Client: The target is RNA pyrophosphohydrolase from Gammaproteobacteria. The site is mostly loops, with some strand and helix, and mixes hydrophobic side chains with charged ones.

The target sequence is: MKGKNYRKGVGIIIVNTKGLFFLGKRIGAEAWQFPQGGIDEDEVPEEALYRELHEETGLVKGKVKILAVSKKWLVYHIPHLFQRSNKKYDGAMQKWFLLELTGTNQDINLNAVSHAEFDAWKWADKSTAINSVVRFKKAVYESIFSEFSDVLKGLKDN

The starting minibinder, 82 residues long, is: SLGPEAAARFSRKLARAIERVESPDVAEALRRIKAYLDGTPFPEGTTAAESEEARRYNLDEIIEFHRFGGQPDLTRVLREMQ

Computed backbone of the complex, before any changes:
Amino acid sequence: MKGKNYRKGVGIIIVNTKGLFFLGKRIGAEAWQFPQGGIDEDEVPEEALYRELHEETGLVKGKVKILAVSKKWLVYHIPHLFQRSNKKYDGAMQKWFLLELTGTNQDINLNAVSHAEFDAWKWADKSTAINSVVRFKKAVYESIFSEFSDVLKGLKDN
Amino acid sequence: SLGPEAAARFSRKLARAIERVESPDVAEALRRIKAYLDGTPFPEGTTAAESEEARRYNLDEIIEFHRFGGQPDLTRVLREMQ
């Protein structure tokens, strides 16, 4: 383990009562993805979760329920050419949370803060989520769904 | 995914954004995105192997790598370019 520097973050999967998943469309790209963001200094992952949830979707803590959290950090490598020049991260590592929407679609507001990350959103099935995200994220999404599969199956059976 | 005319327009918008942004980090990210889009050499210090590896990614992936590295101002600039 060479002195690699990873940017710590959270990833957020939101499932609705129909078993569909929130996807946001990244501003400036034709890529749909789950909400995600960095963990600030002095934040624990759950604090970062609710801050990023609100910033990216407008959803507040009272409108969701945490169903699961990933046991491992999921890792992305960033090619050297694309790393930030003055605060270089070799990659990112993320704790992932599975949330159930307990509110309604009306609680979603992509413009809750002034620096929106998404310009559109939709409910989509698992296959659409994996096939819509940029290629380098697909393996992480597959791993996340595998880790959460038992919890997700329990929701559909009930 | 862009056609030639759309790519040329986006490249010109990137050039204007590079001239206007105050952050050296954001300007550098925009220059790298522009070099990829234009098919021109990446900035100095880039090895041939690094350049070849970069060309395996599409435009959306390259933009996402730059955002994923913690450049929130990049998203704002991309929005303003729309």

Consultant: The structures and every shift in binding discussed here are computed predictions, with no measurement to confirm them. Each candidate is compared with the parent, meaning the best design so far, and swaps are always in the binder.

Client: Take R56K, in helix 3. The arginine's backbone hydrogen-bonds to target R135. What does lysine do?

Consultant: It is predicted to bind about as well, so the parent stays. K56 makes the same bond, probably because a backbone contact asks little of the side chain.

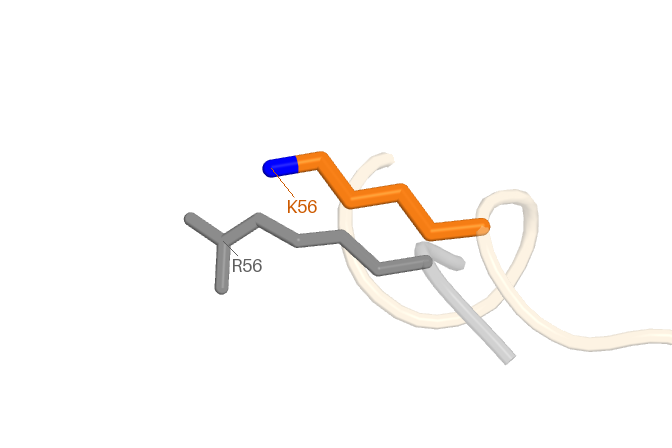
R56K is shown with the old side chain gray and the new one orange; target residues, blue in the close-ups, are too distant to appear here. In every panel, a dashed line is a polar contact in that particular model; the text counts only contacts that most of the models share.

Client: How about E28R, Y57R and L78F together? E28 in helix 2 has no lasting contact, loop residue Y57 rests on target P79 and F82, and L78 in helix 5 grazes target G28.

Consultant: That candidate is expected to be a far weaker binder. It has no reliable placement on the target, so there are no new contacts to read. Losing the tyrosine's packing may matter, but the three swaps cannot be separated.

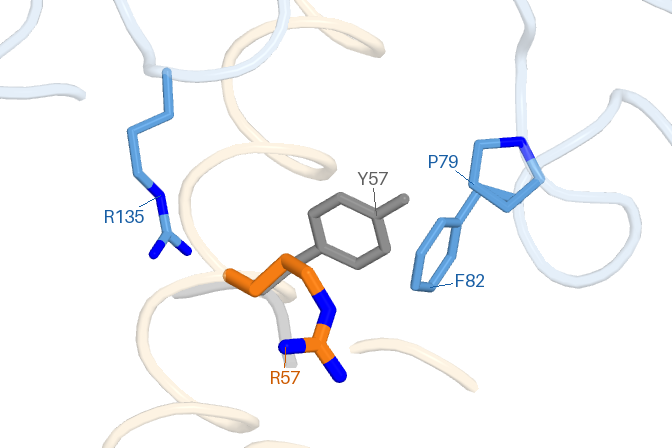
Y57R is laid onto the parent's pose beside target P79, F82 and R135.

Client: And E53Y, R56K and D60A? E53 in helix 3 skims target P79, R56 has its backbone bond, and D60 in helix 4 lies against target A29.

Consultant: This one is predicted to bind far worse, with no dependable bound structure. Since R56K alone changes little, suspicion falls on E53Y, D60A or both.

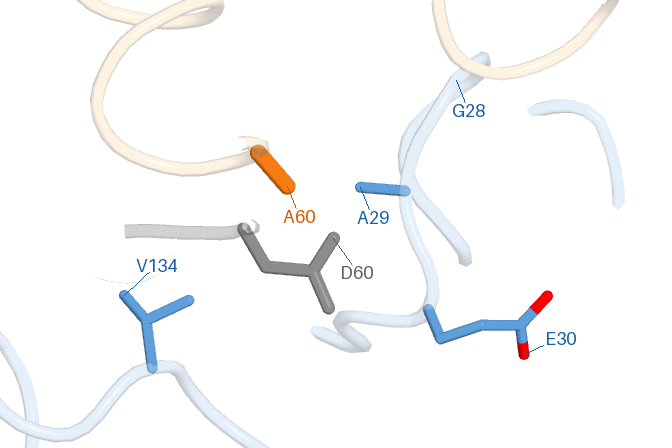
D60A is overlaid on the parent's pose near target G28, A29, E30 and V134.

Client: What of R32F, R56A and F65L? R32 in helix 2 hydrogen-bonds to the backbone of target L81, R56 bonds to target R135, and F65 in helix 4 sits among target I78, P79, F82 and F136.

Consultant: The combination is predicted to bind better and becomes the parent. F32 lies against target L81 and F82, A56 keeps the backbone bond, and L65 still meets target F82 and F136. Extra hydrophobic cover from F32 could help, though no single swap can take the credit.

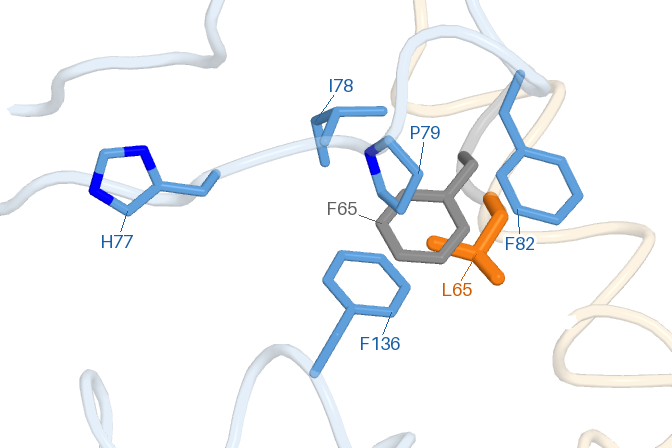
F65L is shown with target I78, P79, F82 and F136.

Client: Next is F68E, in helix 4. The phenylalanine contacts target Q36, Y76, I78, A92, F136 and K137, and its backbone bonds to target R7.

Consultant: The result is expected to be a stronger binder, and E68 is carried forward. It forms salt bridges with target R7, R26 and K137 and hydrogen bonds with Q36 and Y76, while still touching I78, F136 and K137. A carboxylate seems to satisfy this basic, polar pocket in a way a ring cannot.

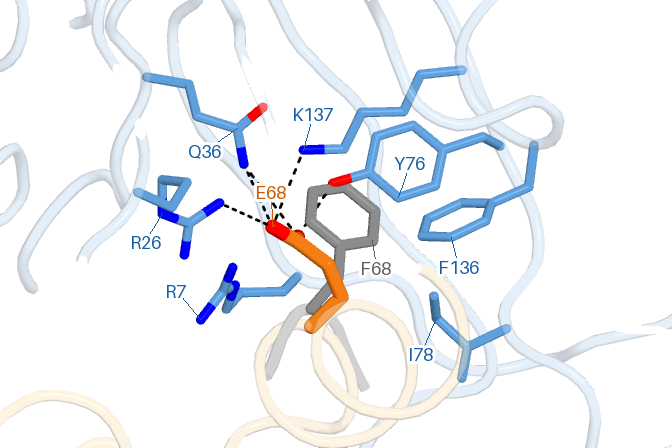
F68E is shown amid target R7, R26, Q36, Y76 and K137.

Client: What happens with T75D? This helix 5 threonine only brushes target I27, A116 and E117.

Consultant: It is predicted to bind worse. D75 hardly reaches target R26, and binder E68 loses its salt bridge to that arginine. An acid near target E117 may be repelled and unsettle its surroundings.

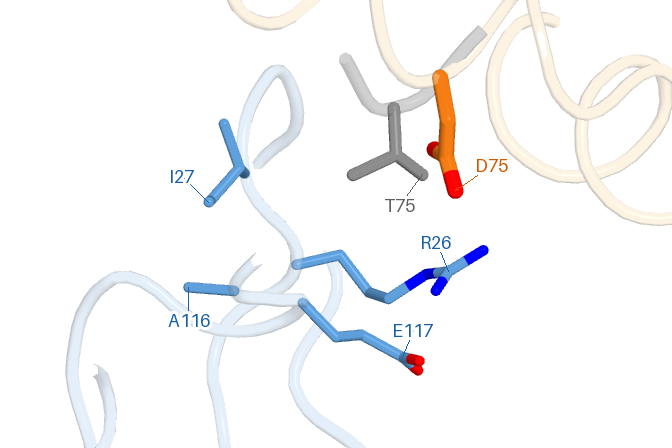
T75D appears with target R26, I27, A116 and E117.

Client: Suppose A56R restores the arginine, where alanine's backbone now bonds to target R135.

Consultant: Predicted binding is essentially unchanged, and A56 stays. The bond persists with alanine, lysine or arginine. That suggests the earlier triple swap owes its gain to R32F, F65L or both.

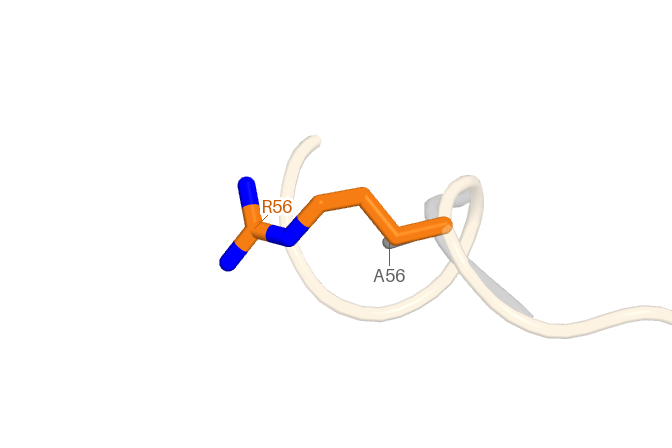
A56R is shown with no target residue near enough to draw.

Client: And Y57S? In this parent, the tyrosine leans on target F82 and R135.

Consultant: Serine is expected to make a weaker binder. It scarcely reaches target R135, and binder A56 loses its backbone bond there. The large ring probably spans a gap that serine leaves open.

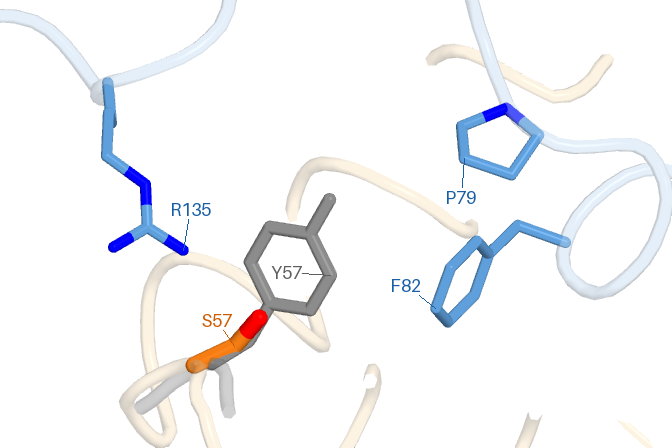
Y57S is shown beside target P79, F82 and R135.

Client: Consider E61K, E68D and R79F. E61 in helix 4 touches target V134 and has a salt bridge and hydrogen bond to R135. E68 occupies the basic pocket. R79 in helix 5 contacts target I27 and H115 and bonds to the A116 backbone.

Consultant: This candidate is predicted to bind far worse and finds no convincing position. A lysine facing target R135, a shorter acid in the pocket and a lost hydrogen-bond donor are all plausible costs, but their shares are unknown.

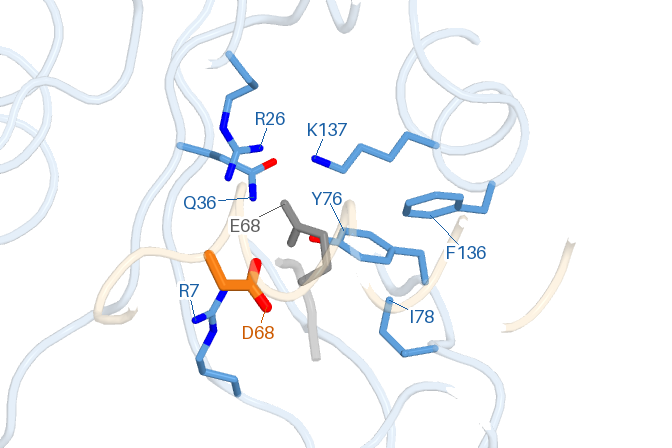
E68D is laid onto the parent's pose among target R7, R26, Q36, Y76 and K137.

Client: What about N58Y, H66Y and R67L? Loop residue N58 grazes target R135. In helix 4, H66 rests on target F82, while R67 bonds to the backbone of target I27 and lies against the like-charged target R26.

Consultant: Together they are expected to give a much weaker binder, whose placement is uncertain. Any relief of charge repulsion is apparently outweighed, though it is unclear by which swap.

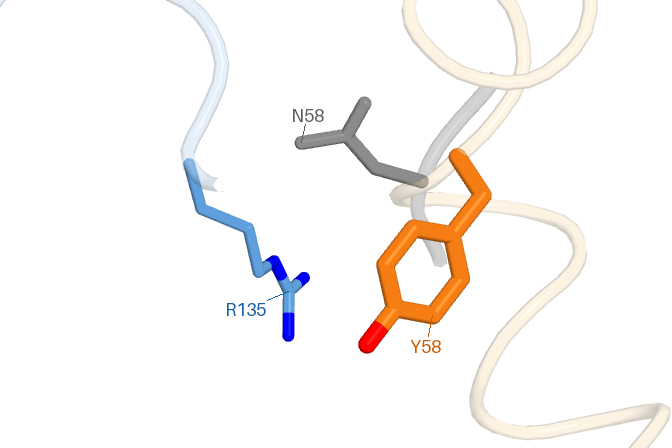
N58Y is overlaid on the parent's pose next to target R135.

Client: Then H66L alone, replacing that histidine against target F82?

Consultant: It is predicted to bind far worse, with no trustworthy bound arrangement. Leucine should suit a phenylalanine neighbour, so that contact does not explain the result. Histidine's shape or polarity may be needed.

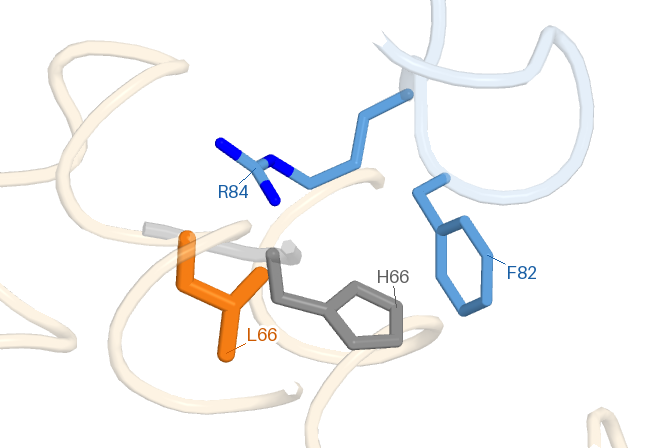
H66L is placed on the parent's pose near target F82 and R84.

Client: How does E68Q fare? The glutamate has salt bridges to target R7, R26 and K137.

Consultant: The glutamine version is predicted to bind worse. It keeps the hydrogen bonds to target Q36 and Y76 and the same packing, but loses the salt bridges. Because the two side chains are so alike in size, this points to the charge itself.

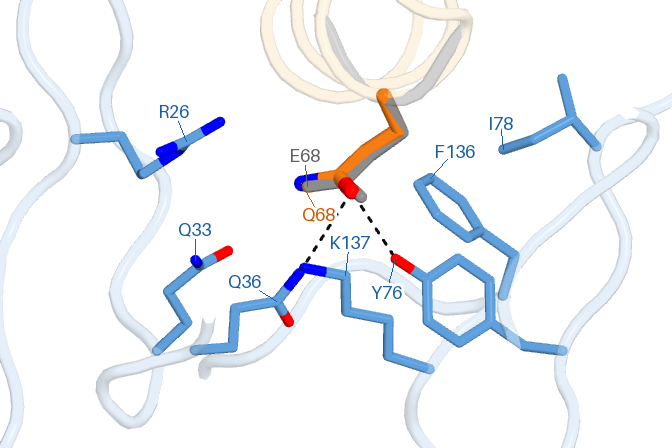
E68Q is shown with target R26, Q36, Y76 and K137.

Client: Now E53F, E61Y and H66T. E53 lightly touches target P79, E61 pairs with target R135, and H66 meets target F82.

Consultant: A far weaker binder is expected, and no reliable complex emerges. The swaps remove a salt-bridging acid and a histidine that already looks sensitive. Either could contribute, as could E53F.

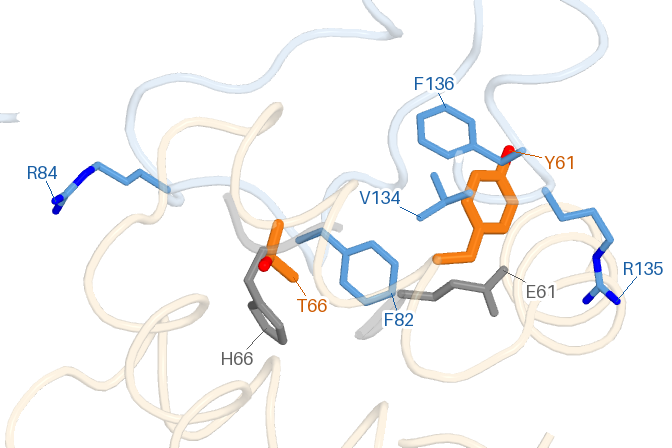
E61Y and H66T are shown with target F82, R84, V134, R135 and F136.

Client: What do T46W, G70L and Q82R do? All three old residues make only glancing contact: loop residue T46 with target L81, G70 in helix 4 with target R7 and R84, and terminal Q82 with target I27, G28 and D119.

Consultant: This candidate is predicted to bind better and takes over as the parent. W46 lies across target L81, F82 and R84, L70 meets target K87, and binder R82 meets target I27. Binder D25 and E28 also gain contact with target N86, although A56 loses its backbone bond. Larger side chains probably widen the interface, but none is tested alone.

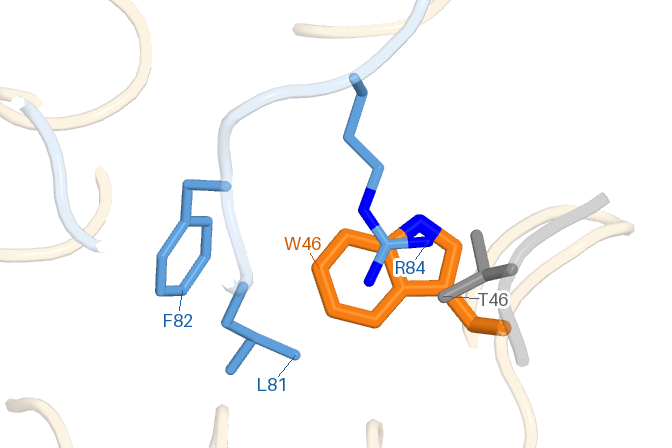
T46W is shown against target L81, F82 and R84.

Client: And L70K, where that leucine rests on target K87?

Consultant: With lysine, the design is expected to be a far weaker binder, and it has no well-defined position. A positive charge near target K87, K88 and R7 is likely to be repelled, a cost that neither glycine nor leucine pays.

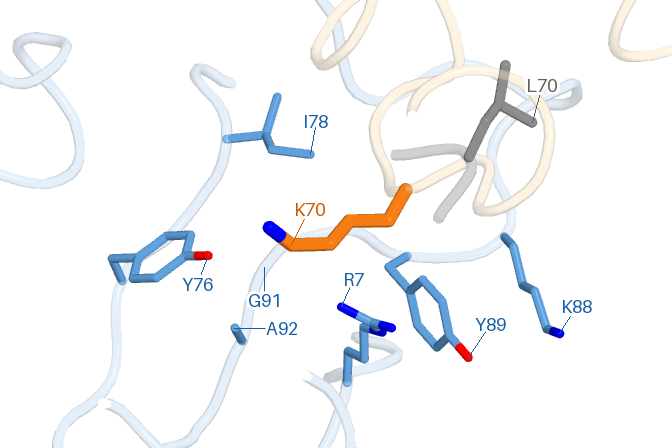
L70K is laid onto the parent's pose near target R7, Y76, I78, K88 and Y89.

Client: Take T40M, L65F and E68F. Loop residue T40 has no stable contact, L65 touches target P79, F82 and F136, and E68 now pairs with target R26 and K137 and bonds to Y76.

Consultant: That set is predicted to bind far worse. M40 still has no steady partner, and F65 adds target I78. F68 contacts target R7, Y76, I78 and Y89, among others, but makes no salt bridges, and the binder's contacts with target N86 disappear. Given the single swaps at position 68, the lost charge is the likeliest cause, though perhaps not the only one.

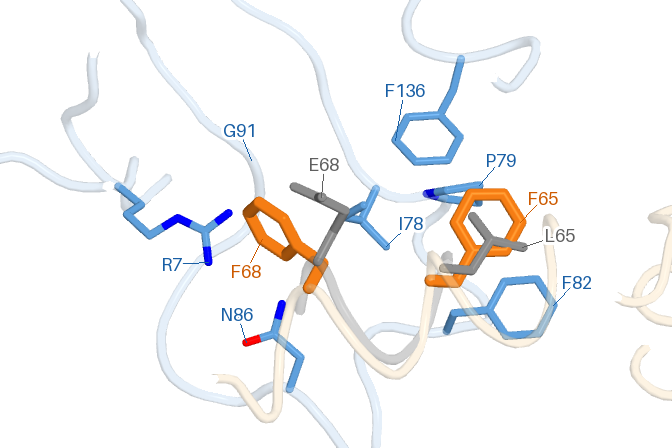
E68F and L65F are shown with target R7, I78, P79, F82, N86 and F136.

Client: What about E64Q? This helix 4 glutamate forms a salt bridge with target R26 and touches A31 and V134.

Consultant: It is expected to be a weaker binder. Q64 retains only the contact with target A31. As at position 68, a neutral amide seems a poor substitute for an acid facing target R26.

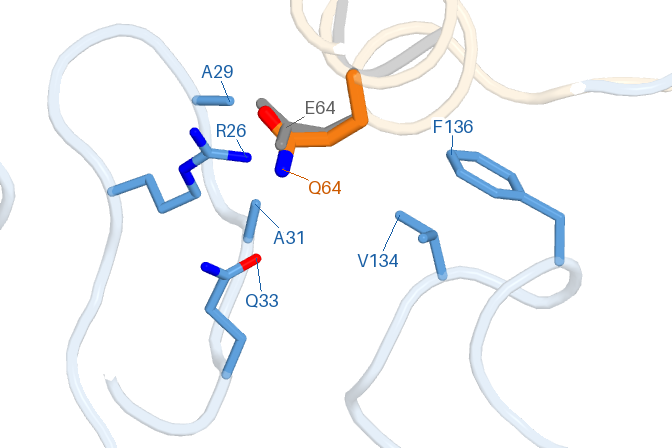
E64Q appears with target R26, A31 and V134.

Client: And G69V? This helix 4 glycine makes backbone-to-backbone hydrogen bonds with target K88 and Y89.

Consultant: The valine candidate is predicted to bind far worse. V69 touches target I78 and K87, but the backbone bonds vanish, as does a hydrogen bond that the parent's H66 makes to target K87. Glycine probably lets the two backbones approach more closely than a branched side chain allows.

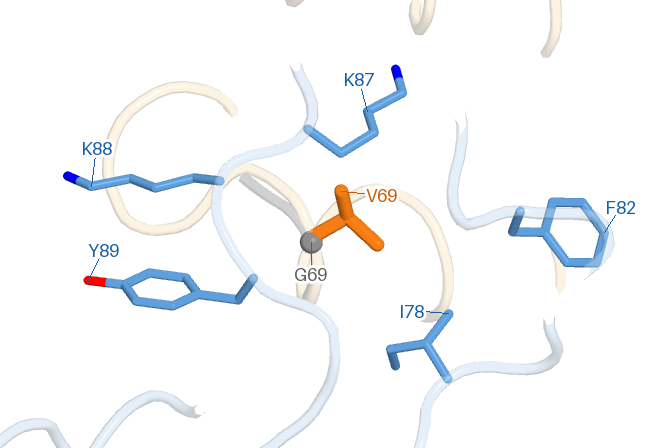
G69V is shown with target I78, F82, K87, K88 and Y89.

Client: Which design ranks highest overall?

Consultant: The one carrying R32F, T46W, R56A, F65L, F68E, G70L and Q82R. It is predicted to bind far better than the start, and its interface is modelled with confidence.

Its sequence is: SLGPEAAARFSRKLARAIERVESPDVAEALRFIKAYLDGTPFPEGWTAAESEEARAYNLDEIIELHREGLQPDLTRVLREMR

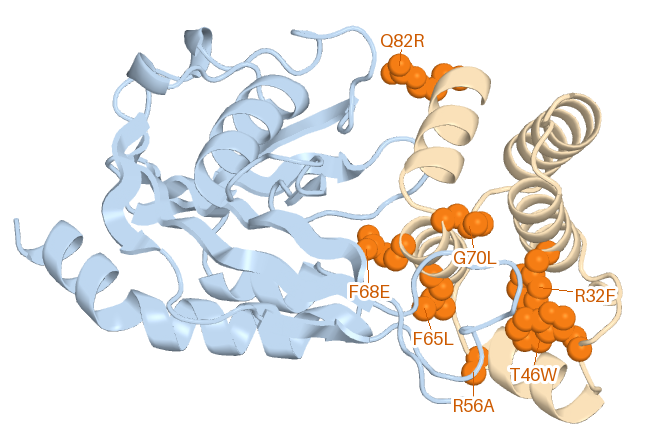
The whole final complex is shown with the target pale blue, the binder pale orange and the side chains that differ from the start as orange spheres.

Client: So what does this target want from a binder?

Consultant: The predictions favor an interface centred on binder helix 4, with acids facing the target's basic residues. E68 pairs with target R26 and K137, and E64 with R26, and both rank above glutamine. Binder E61 pairs with target R135, though it is only varied alongside other swaps. Beside the target loop from K87 to Y89, the preference is for histidine at binder position 66, glycine at 69 and an uncharged residue such as leucine at 70.

They also favor hydrophobic cover around target F82 from binder F32, W46, Y57 and L65, of which only Y57 is tested alone. Binder R79 and R82 cover the edge at target I27, and position 56 tolerates alanine, lysine or arginine. The things to avoid are neutralising the acids at 64 and 68, shrinking 57 to serine, and placing leucine at 66, valine at 69, lysine at 70 or aspartate at 75.